# Reading a minibinder interface on oxidized purine nucleoside triphosphate hydrolase

A tyrosine on a β-strand is the landmark of this site on the target, oxidized purine nucleoside triphosphate hydrolase. Beside it lies a largely hydrophobic helical surface, bordered by loops and charged residues.

Target sequence: MTISSIVGNKAKKLFTLAFIRRDNQVLLGLKKRGFGVGKWNGFGGKLNPNETLIDAAQRELEEECGLRSDHLAKMGVLYFEFEDNPVLMEVHVFQTSDFTGEVKESEEMKPQWYDLRDVPFSRMWPDDVFWWPYLLEERKFTGYFKYKDQETIVDYVIEETAAL

Starting binder, 92 residues: SREVDRLGRELRAIARRLSRRDPRFSGLYYMIEPMLQPVERGLRGRDPAALRIARRHAEVIRTVFRRFAGDPDFRRLLRLIDELQREVARLQ

Predicted complex (target, then binder):
């Protein structure tokens, strides 16, 4: 069963998620408020009216951790279904190692560099481990994850793809 | 089951070893642990959906990491997962 057959014509809301890499490290942020508070994640959010996905990803990155990049590479698309919400989250995942600026804490996120060997998966969204190898190897992916709550995946599909 | 318990201990140990070796395997323990925990529950009949989730985890591990099947530690991990799945099927 393919991801496109699972997500079908369901209503979707667009989000971005960006990861910053350098050498053997990744920058993660501790979410300080709102959806997913207390979890470490990349940087992103909802699109503003008339924004492209790239524009939104760049804006959220600067707002949440102070960094800028014109070289965000599209890595994947993830679909999230939460049992109490009929609208899926469609999250476009990016990464880059070409960035400028200095890391700054924001009202939304407390950024911290993690060695790739020490990524805090136990304090991240549970789906991350399933696509992290693709992200690290710069292989494109799509995924679908159904959550019962913020800690429990009840169904999922993850696959490598040639096209995003 | 004694055999399921043995396989669980070996899977956790090899996943930890692989995770120390290479960042690409750093999440592997966190994929193995959610696979193992629901197996005991599902075999006792408390949560039969848990066995389906455990099989899904095993399939995903094979798919995500299949390009590493030449690695001896990873081959051992895959053999242990296969043994676990066979033992679970036998006990159902």
């Amino acid at each position: 069963m393919t991801i496109s057959s699972i997500v079908g014509n369901k209503a979707k809301k667009l989000f971005t998620l960006a990861f910053i890499r350098r050498d053997n490290q990744v920058l993660l942020g501790l979410k300080k408020r709102g959806f997913g508070v207390g979890k470490w994640n990349g940087f992103g959010g909802k699109l503003n009216p008339n924004e492209t996905l790239i524009d939104a990803a760049q804006r959220e990155l600067e707002e949440e951790c102070g960094l800028r990049s014109d070289h965000l590479a599209k890595m994947g698309v993830l679909y999230f279904e939460f049992e109490d919400n009929p609208v899926l989250m469609e999250v476009h995942v990016f990464q880059t190692s070409d960035f400028t600026g200095e890391v700054k804490e924001s009202e939304e996120m407390k950024p911290q560099w993690y060695d790739l060997r020490d990524v805090p998966f136990s304090r991240m969204w549970p789906d991350d481990v399933f696509w992290w190898p693709y992200l690290l190897e710069e292989r494109k992916f799509t995924g679908y994850f159904k959550y019962k709550d913020q800690e429990t995946i009840v169904d999922y599909v993850i696959e490598e793809t040639a096209a995003l | 089951s004694r055999e399921v318990d043995r396989l669980g201990r070996e899977l956790r140990a090899i996943a930890r070893r692989l995770s120390r070796r290479d960042p690409r395997f750093s999440g592997l323990y966190y994929m193995i642990e959610p696979m193992l925990q629901p197996v005991e529950r599902g075999l006792r009949g408390r949560d039969p959906a848990a066995l389906r989730i455990a099989r899904r985890h095993a399939e995903v591990i094979r798919t995500v990491f299949r390009r590493f099947a030449g690695d001896p530690d990873f081959r051992r991990l895959l053999r242990l997962i296969d043994e676990l799945q066979r033992e679970v099927a036998r006990l159902q």

All structures and outcomes here are computed, so every statement about binding reflects a prediction and none a measurement.

In the starting model, binder helix 3 sets Arg56, His57 and Val60 against that tyrosine, Tyr156, and Val64 and Phe65 against target Pro133. Binder helix 2 contributes Tyr30 and Met31, while loops cover the edges. Each candidate is made from the best design so far, the baseline, and compared with it.

## Helix 2 and the hydrophobic surface

The replacement p.Tyr30Phe is expected to leave binding about as it is. Either ring rests against target Phe121 and Ser122, which suggests that the tyrosine hydroxyl adds little at this binder position. The baseline keeps Tyr30.

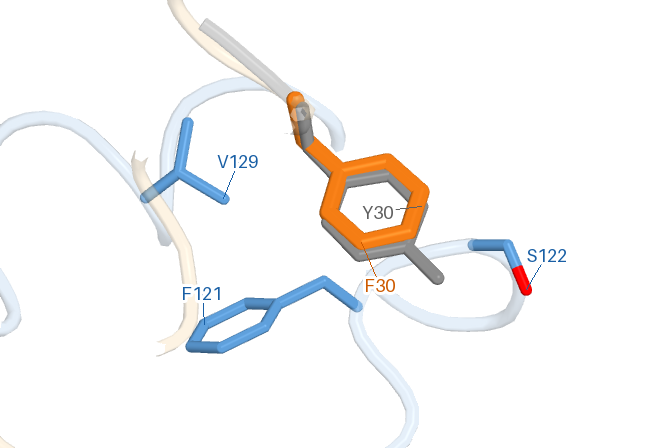
Here p.Tyr30Phe is shown with the old side chain in gray, the new one in orange, and target Phe121, Ser122 and Val129 in blue. Throughout, dashed lines are the polar contacts of just the one model drawn; the text counts only contacts that most of the models share.

Where p.Met31Phe is made, the binder's predicted affinity is preserved. Phenylalanine covers target Val129 and Phe130 as methionine does. Elsewhere, the backbone of binder Val64 gains a hydrogen bond to target Arg139, and binder Arg66 pairs with target Glu160 but also approaches the like charge of Arg139. With no net benefit, Met31 stays.

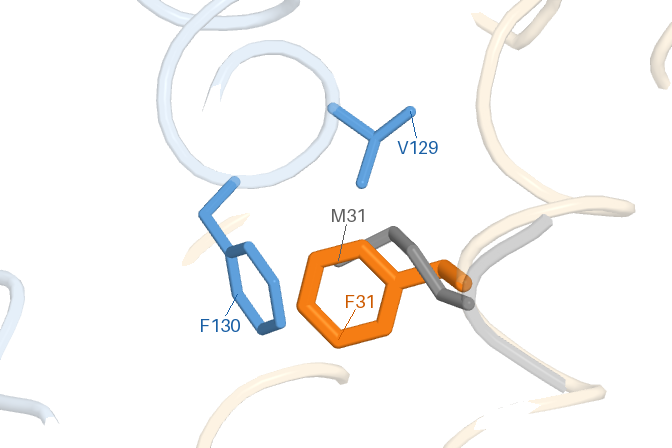
The replacement p.Met31Phe beside target Val129 and Phe130.

## Helix 3 over target Pro133

According to the prediction, p.Phe65Asp makes the binder far worse at holding the target. Binder Phe65 lies against target Pro133, whereas the aspartate candidate cannot be placed reliably. Aromatic rings pack well on proline, and a short, charged side chain probably loses that packing while being costly to bury. Phe65 is retained.

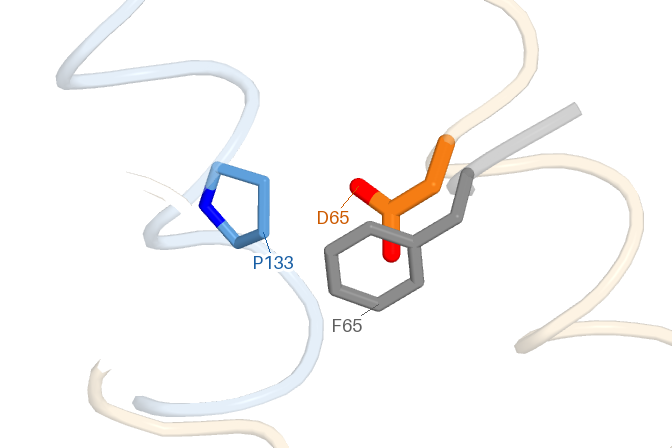
The replacement p.Phe65Asp with target Pro133.

The combination p.Pro23Phe/p.Thr63Asn/p.Val64Arg is expected to weaken binding greatly. In the baseline, loop residue Pro23 meets target Leu116 and Arg117, Thr63 grazes target Tyr134, and Val64 covers target Pro133 and Tyr134. The candidate has no trustworthy bound arrangement and is dropped. A long, charged arginine on a hydrophobic patch is one plausible cause, though the replacements are not separated.

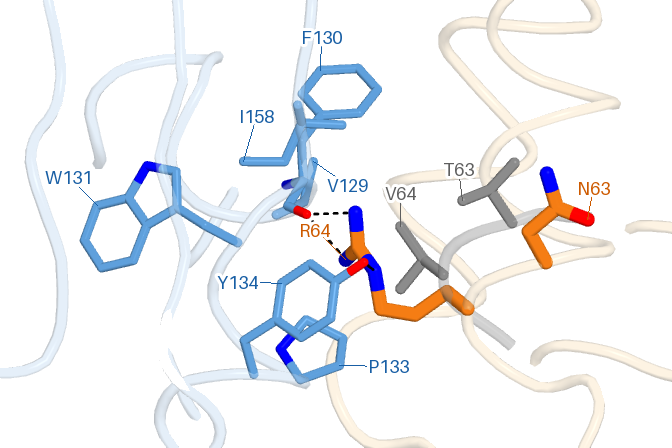
The p.Val64Arg and p.Thr63Asn sites, with target residues including Phe130, Pro133 and Tyr134.

With p.Met31Pro/p.Ala49Pro/p.Val64Gln, modelled affinity falls steeply. Binder Met31 and Val64 normally cover the target's helical surface, while Ala49 makes no consistent contact. No dependable complex emerges, and the baseline stands. The prolines may disrupt binder helices 2 and 3, since proline cannot donate a backbone hydrogen bond, so the glutamine cannot be judged on its own.

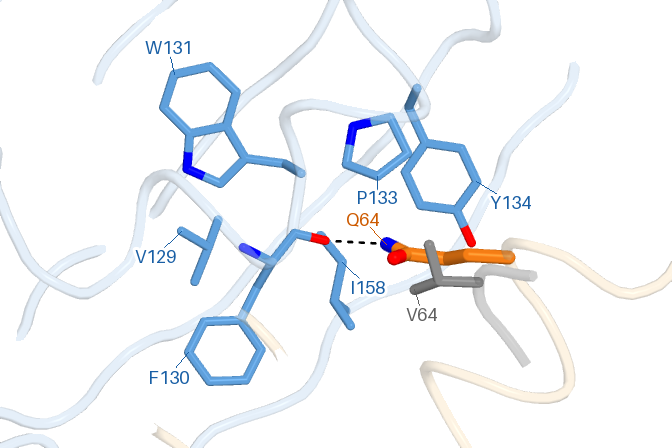
The p.Val64Gln site, with target residues including Pro133, Tyr134 and Ile158.

## The Tyr156 strand and its surroundings

The prediction is that p.Ile53Leu makes the binder better at holding the target. Isoleucine at this helix 3 position has no lasting contact, but leucine reaches target Tyr156. Moving the branch point away from the backbone seems to bring hydrophobic surface onto the ring, and leucine also generally suits helices better. Leu53 enters the baseline.

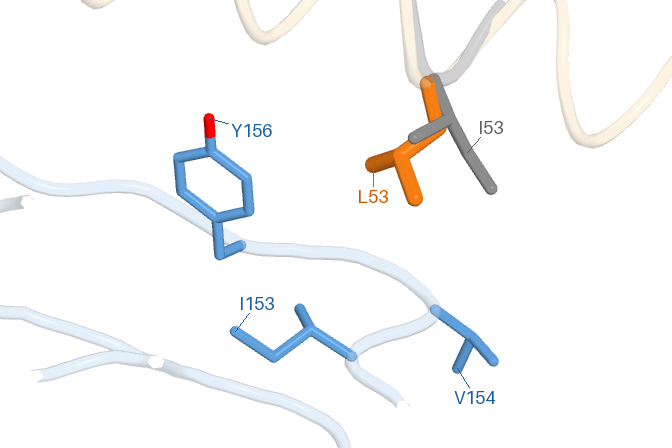
The replacement p.Ile53Leu near target Ile153, Val154 and Tyr156.

The candidate p.Ser26Ala/p.Met31Leu/p.Val60Gln is expected to bind more weakly. Alanine removes the hydrogen bond from binder loop residue Ser26 to the backbone of target Leu116, while Leu31 still covers target Val129 and Phe130. Binder Gln60 stays on target Tyr156 but trades packing on Ile158 for a hydrogen bond to its backbone. Binder Pro23 and Arg56 also lose their packing on target Arg117 and Tyr156, respectively. Any of these losses could contribute, and none of the replacements is kept.

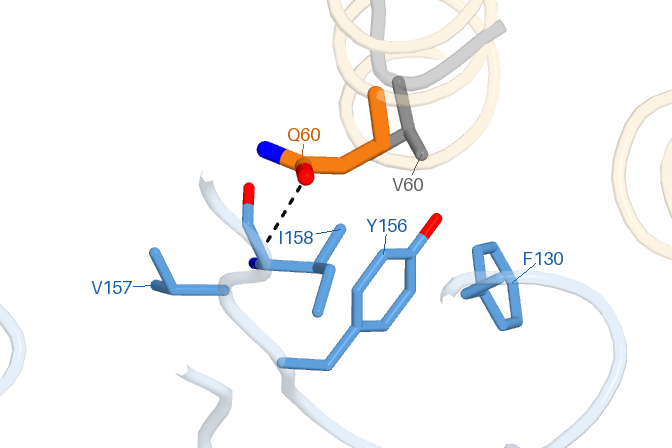
The p.Val60Gln site with target Phe130, Tyr156, Val157 and Ile158.

Where p.Met31Trp is made, computed affinity drops sharply. Tryptophan keeps the contacts with target Val129 and Phe130 and adds Pro133, while binder Arg67 stops packing against target Arg139. These contacts hardly explain so large a loss. Since phenylalanine is tolerated, the larger indole may be too bulky for the helices to seat well. Met31 remains.

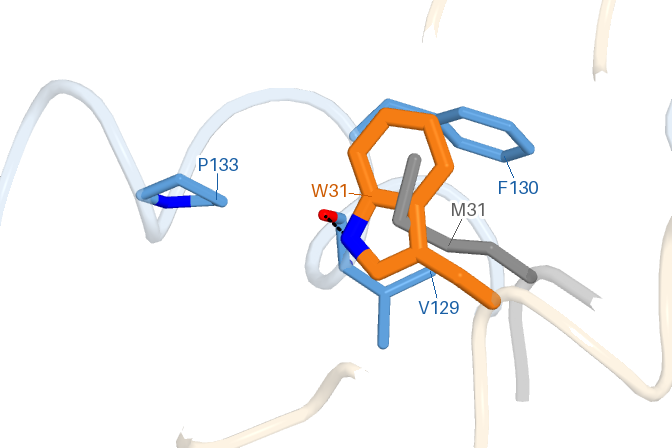
The replacement p.Met31Trp with target Val129, Phe130 and Pro133.

By the prediction, p.Tyr30Lys/p.Leu53Gln/p.Arg67Gln leaves the binder much less able to hold the target. It removes the ring lying on target Phe121, the leucine on target Tyr156 and the charge paired with target Glu137. No credible binding mode results, perhaps because separate parts of the interface are disturbed together. The baseline is unchanged.

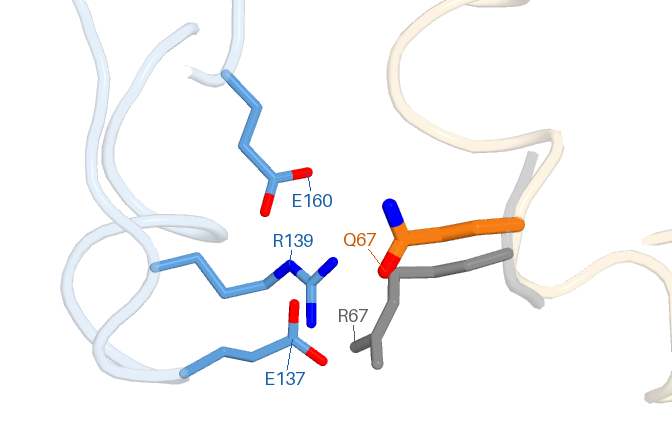
The p.Arg67Gln site, overlaid on the baseline's pose, with target Glu137, Arg139 and Glu160.

On its own, p.Arg56Ile is expected to weaken binding severely. Binder Arg56 lies along target Tyr156 and hydrogen bonds to its backbone; with isoleucine, the binder's placement becomes uncertain. An exposed strand backbone offers polar groups that an isoleucine side chain cannot satisfy, so reach and hydrogen bonding probably both matter. Arg56 stays.

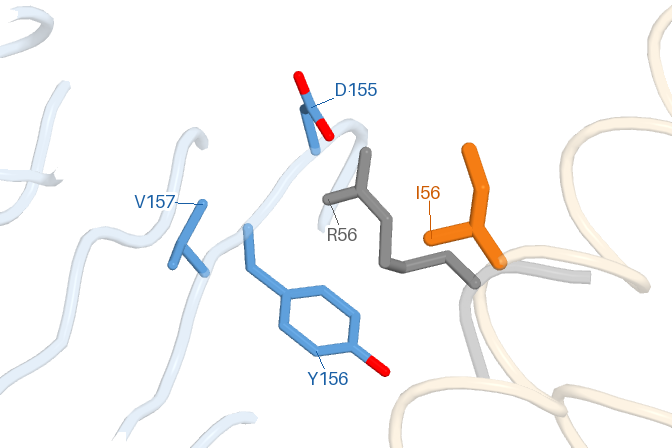
The replacement p.Arg56Ile, overlaid on the baseline's pose, with target Asp155, Tyr156 and Val157.

With p.Tyr30Gln/p.Arg56Gln/p.Val64Ala, predicted affinity falls a long way. Binder Gln56 preserves the interactions with target Tyr156 and hydrogen bonds to Asp155. However, Gln30 touches target Phe121 without Ser122, Ala64 loses its hold on target Pro133 and Tyr134, and binder Phe65 also leaves Pro133. Lost packing is a reasonable explanation, despite a new contact between binder Ser26 and target Arg117, but no single replacement can be blamed. The candidate is set aside.

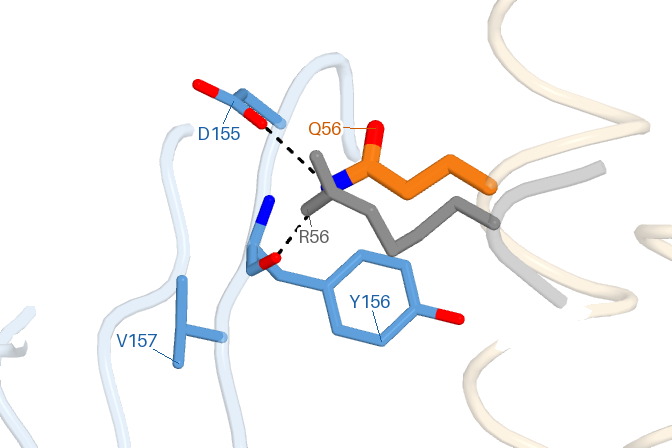
The p.Arg56Gln site with target Asp155, Tyr156 and Val157.

According to the model, p.Pro38Ala/p.Arg41Glu/p.Leu53Ile makes the binder worse at holding the target. The helix 2 positions, 38 and 41, have no persistent target contact before or after. Binder residue 53 shifts from target Tyr156 to Val154, and binder His57 loses target Phe130. This fits the earlier preference for leucine, although the other replacements may contribute. The baseline keeps Leu53.

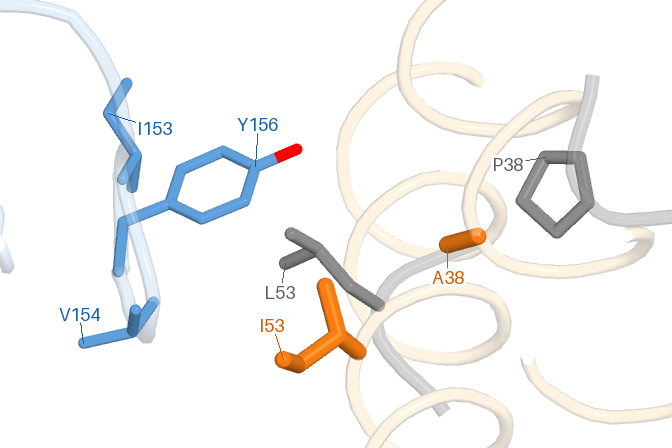
The p.Leu53Ile and p.Pro38Ala sites with target Ile153, Val154 and Tyr156.

The replacement p.Val60Thr is expected to improve binding. Binder Val60 rests on target Tyr156 and Ile158; threonine gives up Ile158 but both packs against Tyr156 and hydrogen bonds to it. Threonine has nearly the shape of valine, so the likely benefit is a polar interaction without extra bulk. Binder Arg66 also moves near the like-charged target Arg139, which does not cancel the gain. Thr60 joins Leu53 in the baseline.

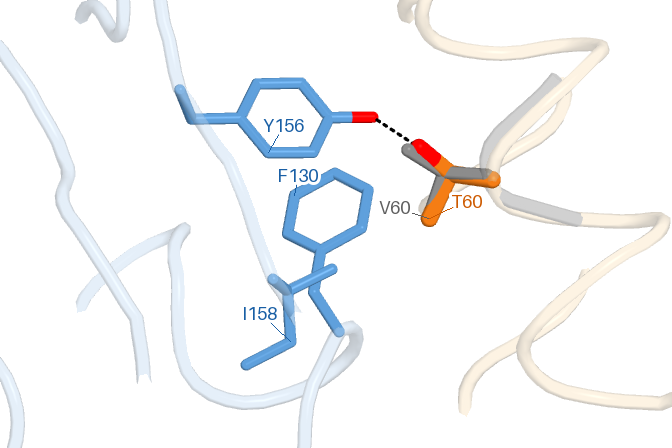
The replacement p.Val60Thr with target Phe130, Tyr156 and Ile158.

## The target helix and flanking loops

Where p.Gly27Trp/p.Val64Met/p.Phe68Tyr is made, modelled affinity declines heavily. Binder Gly27 only brushes target Phe121 and Val129, whereas tryptophan packs against both and reaches Trp132 and Pro133. Met64 retains target Pro133 and Tyr134, and Tyr68 turns a glancing contact with target Glu137 into a hydrogen bond. Meanwhile, binder Pro23 loses its packing on target Leu116, as does binder Arg24 on target Leu136 and Glu137. A bulky residue in place of glycine might displace that loop, but this is not tested alone. Nothing is carried forward.

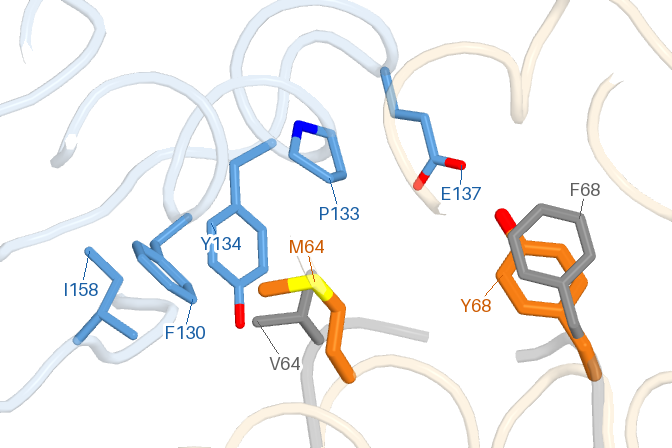
The p.Val64Met and p.Phe68Tyr sites, with target residues including Pro133, Tyr134 and Glu137.

In the prediction, p.Val64Ala makes the binder no better or worse at holding the target. Alanine here keeps contact with target Pro133 and Tyr134. The binder backbone at positions 63 and 64 gains hydrogen bonds to target Arg139, and Thr60 reaches target Ile158, possibly offsetting the smaller side chain. Alanine alone therefore may not explain the earlier loss in combination, although that background lacked Thr60. Val64 stays.

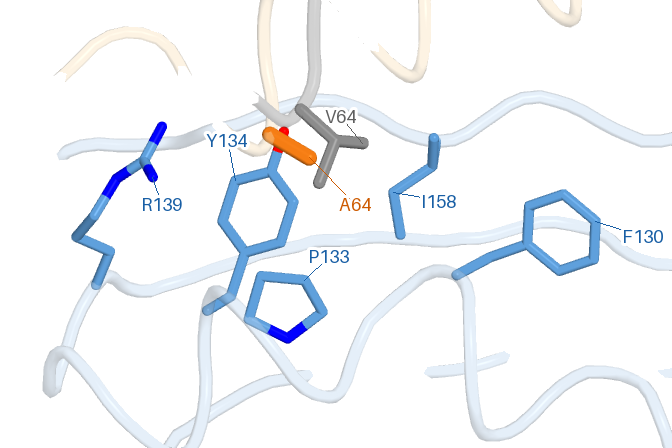
The replacement p.Val64Ala, with target residues including Pro133, Tyr134 and Arg139.

The combination p.Ser19Gln/p.Pro34Ser/p.Arg41His is expected to strengthen binding. None of the original residues contacts the target consistently. Now Gln19, on binder helix 1, hydrogen bonds to the backbone of target Arg117; on helix 2, Ser34 skims target Phe130 and His41 stays clear. Binder Pro23 gains target Asn24, and binder Ser26 packs on target Leu116 and hydrogen bonds to Trp132. In exchange, binder Arg24 loses target Leu136 and Glu137, salt bridge included. Better seating along the target loop may explain the gain, but credit belongs to the whole set, which enters the baseline.

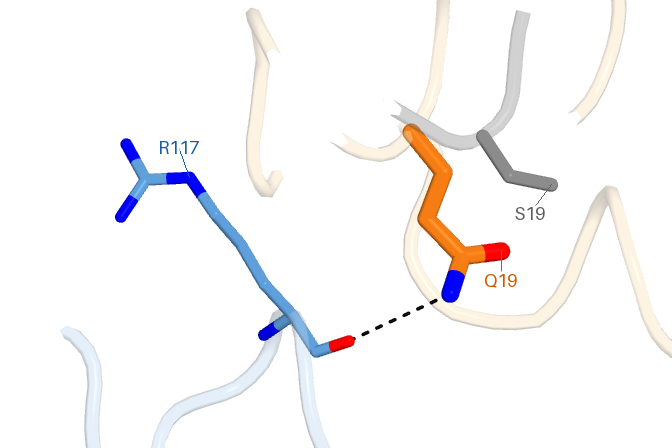
The p.Ser19Gln site with target Arg117.

## The whole interface

The best design overall carries p.Ser19Gln/p.Pro34Ser/p.Arg41His/p.Ile53Leu/p.Val60Thr. Its interface is modelled with confidence, and its predicted binding is far better than that of the starting design.

Final sequence: SREVDRLGRELRAIARRLQRRDPRFSGLYYMIESMLQPVEHGLRGRDPAALRLARRHAETIRTVFRRFAGDPDFRRLLRLIDELQREVARLQ

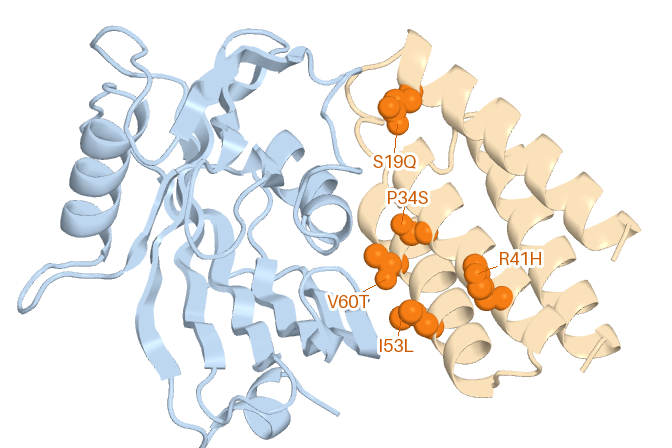
The final complex, with the target in pale blue, the binder in pale orange, and side chains that differ from the start as orange spheres.

The predictions favor surrounding target Tyr156 with both packing and hydrogen bonds. On the binder, that means leucine at 53, a long hydrogen bond donor such as arginine at 56, and a compact threonine at 60, alongside the unchanged His57.

Over the target's helical surface and nearby Phe121, they favor hydrophobic binder residues of suitable size: tyrosine or phenylalanine at 30, methionine or phenylalanine at 31, valine at 64 (or alanine, given Thr60), and phenylalanine at 65. At the edges, the favored design has Gln19 and Ser26 bonding to the target's loop backbone and Arg67 pairing with target Glu137, though none of these is tested alone.

The clearest things to avoid in the binder are aspartate at 65, isoleucine at 56 and tryptophan at 31. Combinations that put prolines into helices or make several packing positions polar also fare poorly, and extra contacts from a bulky side chain do not by themselves mean better predicted binding.